Substitutions in a minibinder against a DUF3156 family protein

Target, a DUF3156 family protein from Betaproteobacteria, possibly a single domain of it: MLDGLKRLFAGPVAGAAKDWDGVLPWSDAKSYTFREVGDAGFVIDGNTAGAAWRLEWGPSQRPYIKGHELRLRAELGLHAELQLVLLNRQLQEQMEKTVFDQYVEGVQTRIDNQTPPEMRWLVMFPKLGAPEMGALKDRYVALGSVKTWLAKWLEGPLAQSLLALRVADDTPVVLMIGRGRLMLRTAMPDPVVAQLQAWLRVFETAIREARRMANESTDTVSPSTHGSSLWSASALPGDERDGTK

Starting binder, 73 residues: MRNSAEELEEMLREIRPVLEREMSPEEVEALLRFLRENRPYFKRIGELVVFYALVDGQWIQTVVRLGGGRRRR

Folding the sequences together gives this model.
Amino acid sequence: MLDGLKRLFAGPVAGAAKDWDGVLPWSDAKSYTFREVGDAGFVIDGNTAGAAWRLEWGPSQRPYIKGHELRLRAELGLHAELQLVLLNRQLQEQMEKTVFDQYVEGVQTRIDNQTPPEMRWLVMFPKLGAPEMGALKDRYVALGSVKTWLAKWLEGPLAQSLLALRVADDTPVVLMIGRGRLMLRTAMPDPVVAQLQAWLRVFETAIREARRMANESTDTVSPSTHGSSLWSASALPGDERDGTK
Amino acid sequence: MRNSAEELEEMLREIRPVLEREMSPEEVEALLRFLRENRPYFKRIGELVVFYALVDGQWIQTVVRLGGGRRRR
Repeated sequence: MLDGLKRLFAGPVAGAAKDWDGVLPWSDAKSYTFREVGDAGFVIDGNTAGAAWRLEWGPSQRPYIKGHELRLRAELGLHAELQLVLLNRQLQEQMEKTVFDQYVEGVQTRIDNQTPPEMRWLVMFPKLGAPEMGALKDRYVALGSVKTWLAKWLEGPLAQSLLALRVADDTPVVLMIGRGRLMLRTAMPDPVVAQLQAWLRVFETAIREARRMANESTDTVSPSTHGSSLWSASALPGDERDGTK
Repeated sequence: MRNSAEELEEMLREIRPVLEREMSPEEVEALLRFLRENRPYFKRIGELVVFYALVDGQWIQTVVRLGGGRRRR
């Protein structure tokens, strides 16, 4: 009787301990903003060195992650041409098998609006080689539209943080840049605070290194060379149509 | 790095026999023209060749099975 009344008044809040009961206290201690998404998961908003990020835990939004995933994202305003991904080697192999599992008897052409960008990029872009990958090569594959930027981004602190992380070889991991946005996805059945912290540290390192590289690229552009009309016109008279001369 | 025009032509030569078995001569030439004109990304993955072309904001995927692929088992 008393237990039934307590459940009635405390209801789902008291009678059903959520897998993430420790997350709110952790978020509060860090001054993050925490909110639940129904009974399905949660969202945390935070900031690292002026870069806002969002951490989500909930049902997977990707075909290659079963069950629940951790998602991290930051709108960094990175150059739109950057389409870069690092993923665990077993996942890359699984994604290629997914292409092979299509029931193709000889040839098929279709509009492809269902394949996640990171899977399509496996066809589109070259992989970093073993020298560029260093110690990451044993567990990870990296590929993208600008290999030199990707290699520099992954070296040093980011590589060290990825190597330090204890992750099973078959746990899907995707770290990507696209549309100016940095994103990380990984399978996470249980949102244990220690695991959330570990992945967030990797993501924060990825943010810092991406912003450092973006600032270095901006710093190399001289304002005086922005006079492209100055450069294009300075060697010739102002009438290039006179090429007919 | 995108494949060169020379690499594309070489791949088109490799897939032509498959296309000729699967479609009419008119359809073969239409598909080959489409691939030439739209500068696709492509990669061989096992016995498959996968092409992606961006046309009018849409990704068009072409998959060709080399090597006499029958029904998968």

The site centres on target strand V107 to I111, its flanking loops, and helical residues including E96, R120, V123 and M124. The binder's third strand runs along this edge, with W59, Q61, V63 and R65 making backbone hydrogen bonds to target D112, R110, Q108 and G106, respectively. Its first two strands cover target F100, V123 and M124, and its first helix rests against target G106 and V107. Every structure here, and every gain, loss or lack of change, is estimated by computation rather than measured.

1. The first mutant changes the binder from E to N at position 22 and G to W at position 46, and is predicted to bind more tightly than the start. In the first helix, E22 lies against target G106 and V107, whereas the shorter, neutral N22 keeps only V107. Loop position 46 has no lasting contact with the target as either residue. The contacts do not explain the gain. Both substitutions are carried forward in the running best.

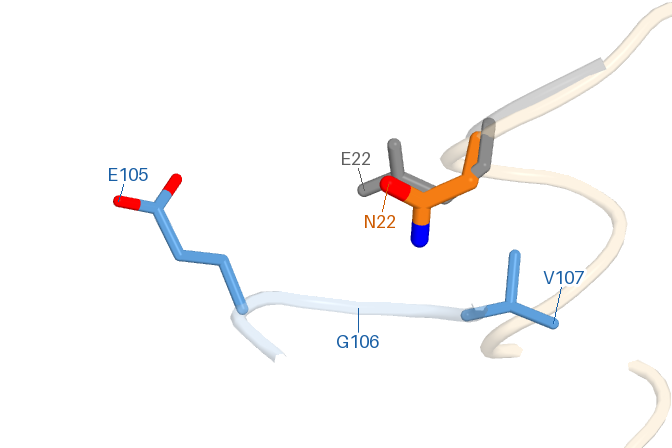
E to N at position 22 beside target E105, G106 and V107, with the old side chain gray, the new one orange and target residues blue. The close-ups each come from a single predicted structure, whose polar contacts are dashed; some don't hold up in repeat predictions, and the text doesn't count them.

2. Together, L to F at position 31, K to R at position 43 and Q to K at position 61 are predicted to be helpful. In the second helix, L31 only grazes target V107 and T109, while the larger F31 settles against T109. In the first strand, R43 keeps the lysine's contacts with target V123 and the L122 backbone and loses a hydrogen bond to the F125 backbone. It gains a salt bridge to target E96 and packing against F100, although it lies near the positive K127. K61 retains backbone pairing with target R110 but trades the glutamine's other contacts there for a hydrogen bond to the V99 backbone and contact with D112, placing its charge near that of R110.

Elsewhere, binder L48 and R65 pick up target Q102, and binder M23 leaves target V107. The new salt bridge and packing plausibly outweigh the like-charge approaches, though no one substitution can be credited. All three join the running best.

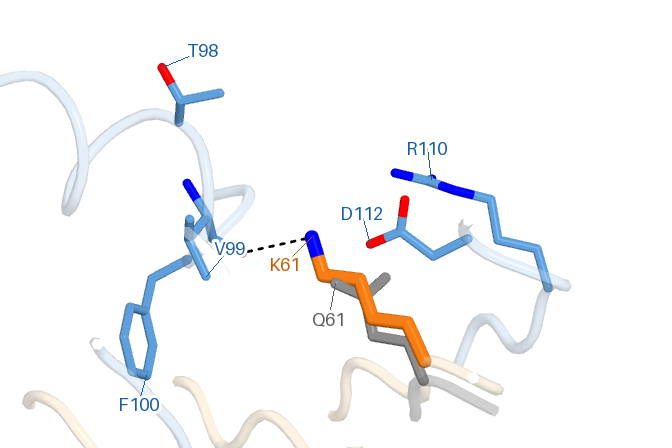
Q to K at position 61, with target V99, F100, R110 and D112.

3. With L to V at position 19, L to I at position 48 and Y to L at position 52, the mutant is predicted to bind far more weakly and is set aside. It has no reliable placement, so only the old contacts offer clues. L19 touches target V107, and L48 touches target F100 and Q102. Y52, in the second strand, hydrogen bonds to target D112 and lies against R120 and V123. Leucine cannot supply that bond, which is one possible cause.

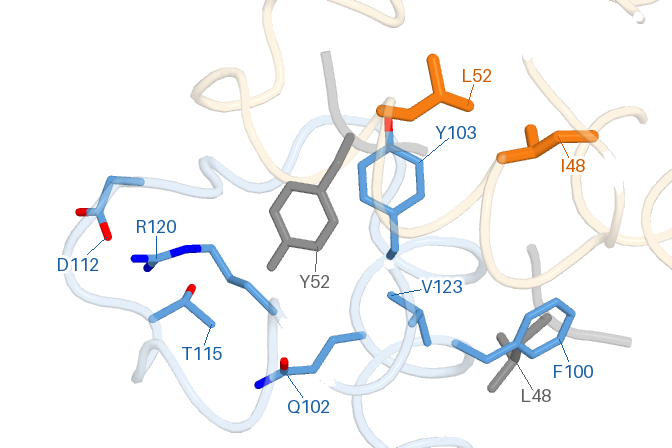
Y to L at position 52 and L to I at position 48, with target F100, Q102, D112, R120 and V123.

4. Changing F to L at position 31 and K to R at position 61 is predicted to be harmful. L31 again only brushes the target strand. R61 forms a salt bridge with target D112 but gives up the hydrogen bond to the V99 backbone. The binder shifts: M23 regains target V107, but R43 loses target F100, and L48 and R65 lose target Q102. The added salt bridge apparently does not repay these losses, and the running best stands.

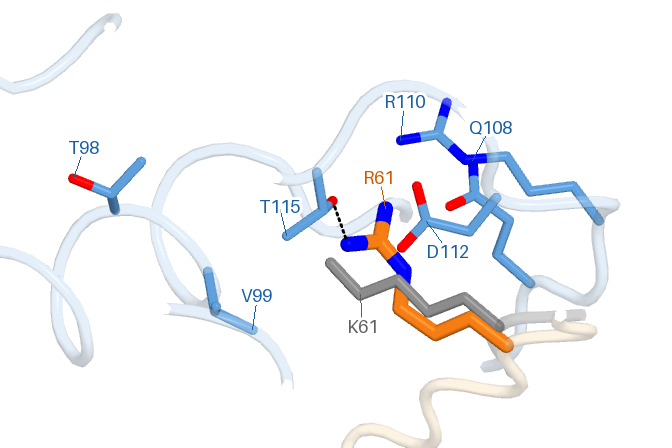
K to R at position 61, with target V99, R110 and D112.

5. This mutant carries L to F at position 19, Y to I at position 41 and R to E at position 65, and is predicted to bind much more weakly. No dependable complex emerges. In the running best, L19 meets target V107, Y41 covers target M124, and R65 hydrogen bonds to the backbone of target Q102 and V104. A glutamate side chain cannot donate such bonds and may be repelled by target E105, though its share of the loss is unknown.

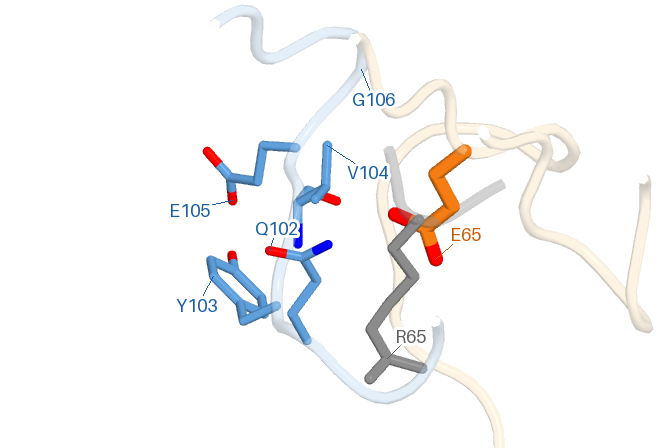
R to E at position 65, beside target Q102 through G106.

6. Weaker binding is predicted for M to N at position 1 with V to M at position 18. The binder's first residue skims target P126 before, and also G144 and S145 afterwards. In the first helix, the longer M18 reaches target V107 as well as G106, and binder F31 also gains V107. These added contacts do not account for the decline. Neither substitution is kept.

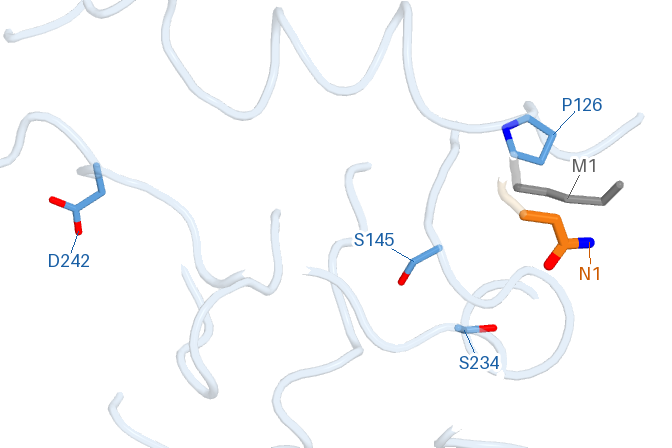
M to N at position 1, with target P126 and S145.

7. Substituting Y to E at position 52 and W to M at position 59 is predicted to be very harmful, leaving no trustworthy bound arrangement. The two original rings cover neighbouring surface, Y52 on target D112, R120 and V123, and W59 on target R120 and M124. Losing both broad faces, while putting a negative charge near target D112, probably undermines this end of the interface.

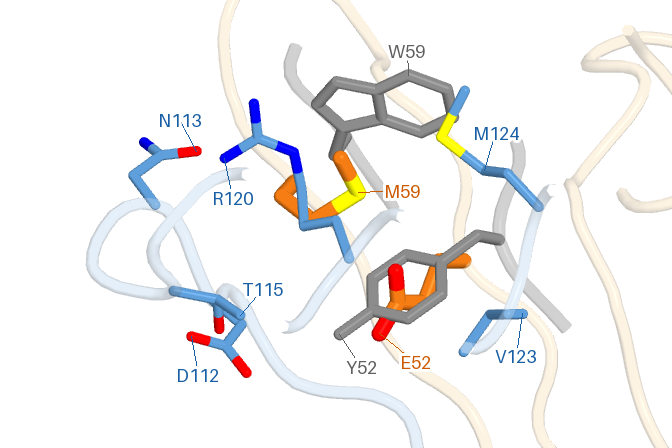
W to M at position 59 and Y to E at position 52, with target D112, R120, V123 and M124.

8. A mutant with F to S at position 31 and Q to F at position 58 is predicted to bind far more weakly. Its position on the target is uncertain. In the running best, F31 rests on target T109 and Q58 on target I111. A small, polar serine may leave a gap over the target strand, while a rigid ring at position 58 may fit poorly. The two effects cannot be separated.

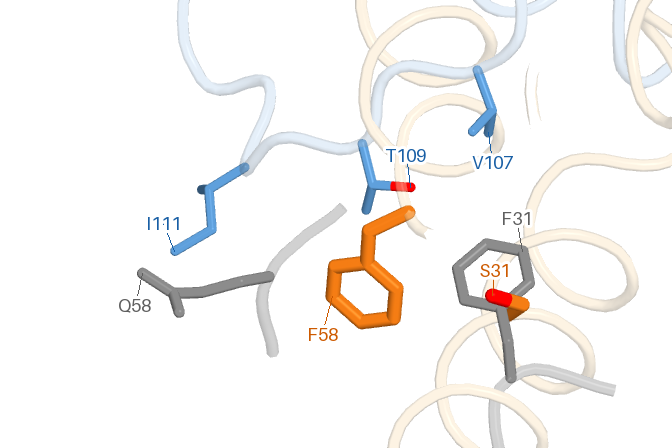
Q to F at position 58 and F to S at position 31, laid onto the running best's pose, with target V107, T109 and I111.

9. The pair K to M at position 61 and R to H at position 65 is predicted to be harmful. Both positions keep their strand pairing, but the hydrogen bonds to the backbone of target V99, Q102 and V104 disappear. Instead, M61 lies against target Y103 and D112, and H65 against target V104 and E105. The binder moves, gaining contacts with target V99, Y103 and V107, while its R43 and I45 leave target F100 and its L48 leaves target Q102. Packing seems a poor replacement for these polar links.

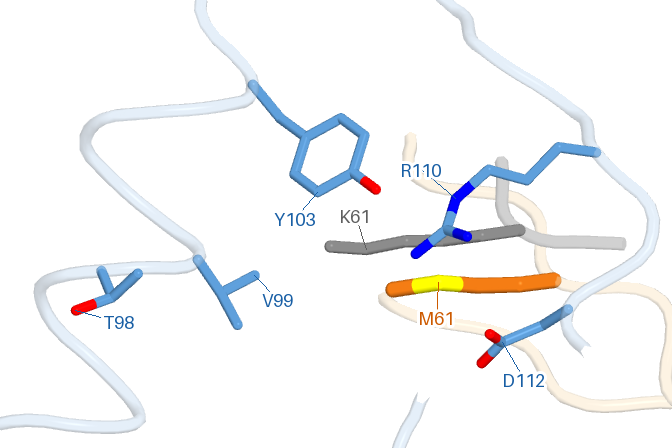
K to M at position 61, with target V99, Y103, R110 and D112.

10. Much weaker binding is predicted for L to W at position 19, N to L at position 22 and V to A at position 63. The mutant cannot be placed with confidence. L19 and N22 both meet target V107 in the running best, and V63 sits against target V104. Tryptophan could crowd the first spot, and alanine could leave the second underfilled.

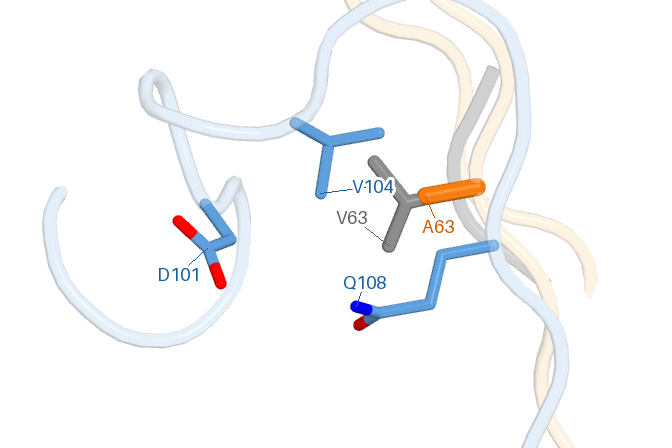
V to A at position 63, overlaid on the running best's pose, with target D101, V104 and Q108.

11. Combining W to D at position 59 with V to T at position 64 is predicted to be strongly harmful, and yields no credible complex. Both substitutions make the third strand more polar. Aspartate removes the ring that covers target R120 and M124 and brings a negative charge near D112. Threonine resembles valine in shape but puts a hydroxyl where V64 meets the nonpolar target V107. Either could contribute.

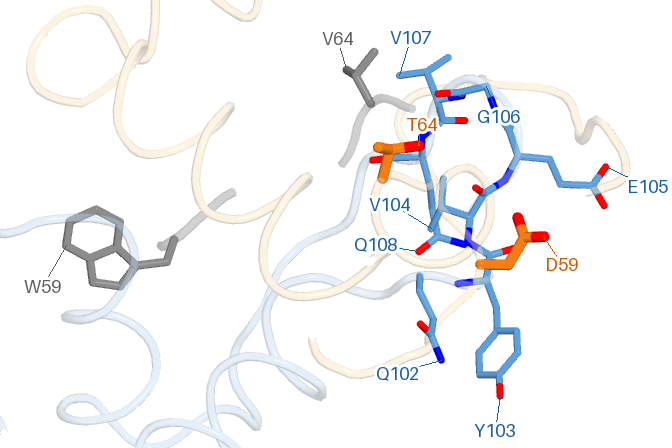
W to D at position 59 and V to T at position 64, laid onto the running best's pose, with target Q102 through Q108.

12. With I to Q at position 60 and V to M at position 63, the binder is predicted to bind far more weakly. Its bound geometry is unresolved. The original residues contact target I111 and V104, respectively. Both are beta-branched, a shape that favors strands, so replacing them may cost strand stability as well as close nonpolar packing.

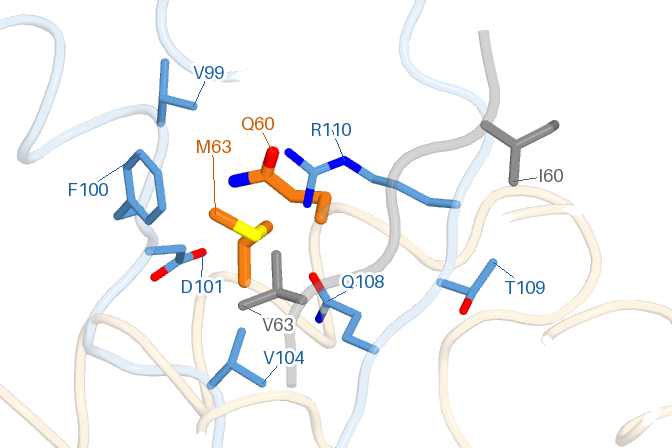
V to M at position 63 and I to Q at position 60, superposed on the running best's pose, with target V104, Q108, T109 and R110.

13. The substitutions L to F at position 19, L to Y at position 48 and V to S at position 50 are predicted to be harmful. F19 still touches target V107. Y48 stays on target F100 and hydrogen bonds to the Q102 backbone, while binder R65 loses its bonds to target Q102 and V104 and merely leans on V104. S50 keeps the valine's contacts with target F100 and V123, but offers them a polar group. That mismatch and the lost R65 bonds are plausible costs. A complex persists here with F19, suggesting that it alone does not explain mutant 5.

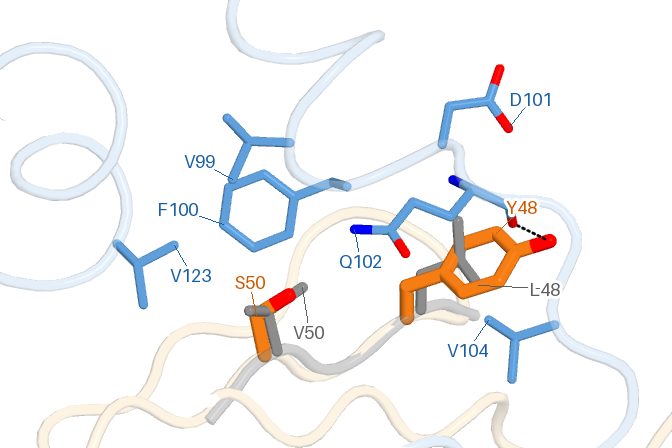
L to Y at position 48 and V to S at position 50, with target F100, Q102, V104 and V123.

14. Changing M to S at position 1, R to S at position 21 and N to V at position 22 gives a mutant predicted to bind much more weakly, with no well-defined placement. In the running best, M1 hardly reaches target P126, R21 has no stable target partner, and N22 touches target V107. Such sparse contacts do not explain so large a loss. Serine and valine may destabilize the first helix.

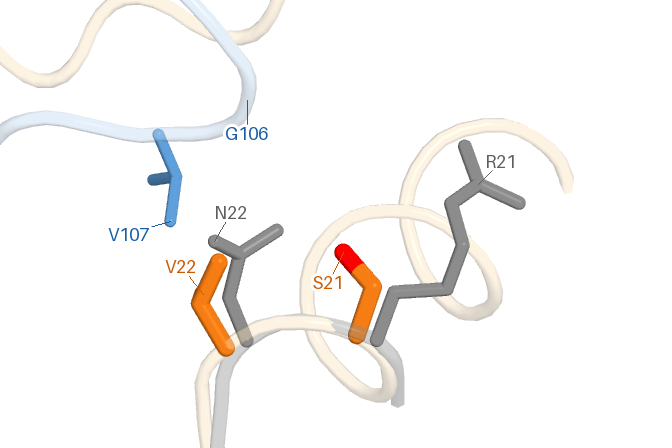
N to V at position 22 and R to S at position 21, laid onto the running best's pose, with target G106 and V107.

15. M to S at position 1, N to A at position 22 and K to Q at position 61 are together predicted to be very harmful. No reliable complex is found. Alanine offers target V107 less surface, and glutamine removes the lysine that bonds to the target V99 backbone. Yet Q61 supports a modelled interface in the starting binder, so its return is an incomplete explanation. Like mutant 14, this one alters positions 1 and 22 together, leaving their roles entangled.

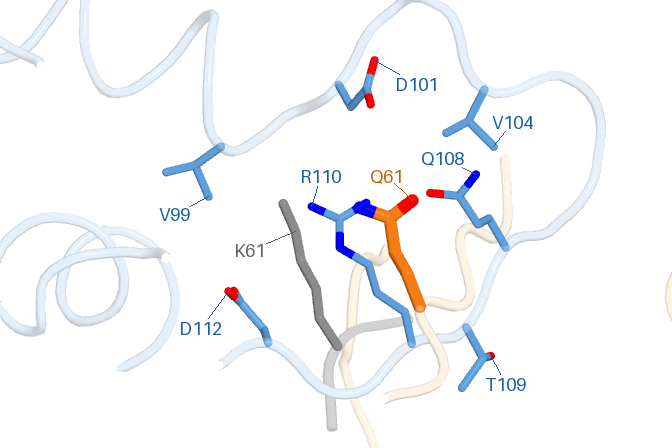
K to Q at position 61, overlaid on the running best's pose, with target V99, R110 and D112.

16. The mutant with L to W at position 48 and V to L at position 63 is predicted to bind more weakly. Both larger side chains keep their old partners, with W48 adding target V104 and L63 adding target Q102. Binder R65, however, loses its hydrogen bonds to the backbone of those same residues. The extra bulk may displace the arginine from this loop, much as in mutant 13.

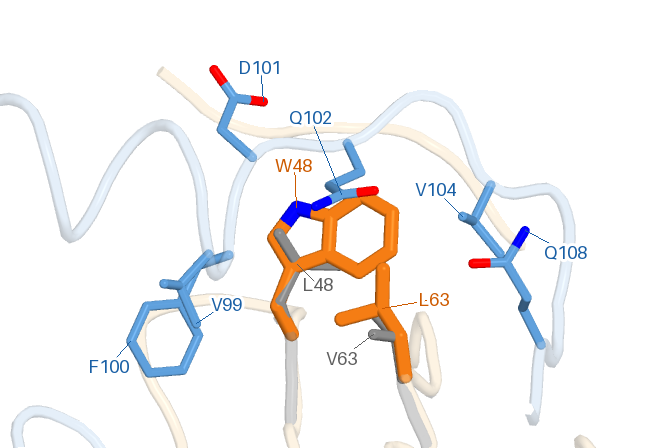
V to L at position 63 and L to W at position 48, with target F100, Q102, V104 and Q108.

The best design overall is mutant 2, which differs from the start by N22, F31, R43, W46 and K61. It is predicted to bind more tightly than the start, and its interface is modelled with confidence.

Final binder: MRNSAEELEEMLREIRPVLERNMSPEEVEAFLRFLRENRPYFRRIWELVVFYALVDGQWIKTVVRLGGGRRRR

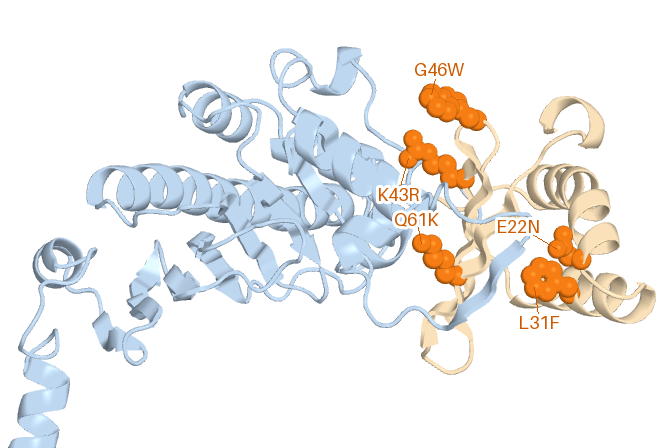
The whole final complex, with the target pale blue, the binder pale orange and side chains that differ from the start as orange spheres.

The predictions favor a binder strand that pairs with target G106 to D112 through positions 59, 61, 63 and 65, with compact, branched nonpolar residues at 60, 63 and 64. Around it, they favor aromatic Y52 and W59 over target R120, V123 and M124, modest hydrophobic L48 and V50 on target F100, L19 and N22 by target V107, and F31 on target T109. Long, positive hydrogen bond donors suit the polar sites: R43 for target E96, K61 for the target V99 backbone, and R65 for the backbone of target Q102 and V104.

Because the substitutions come in groups, these preferences for single positions remain inferences. The predictions argue against stripping the aromatic rings, placing acids at binder positions 52, 59 or 65, and adding bulk at 48 and 63. Extra packing is disfavored when it costs hydrogen bonds to the target's backbone.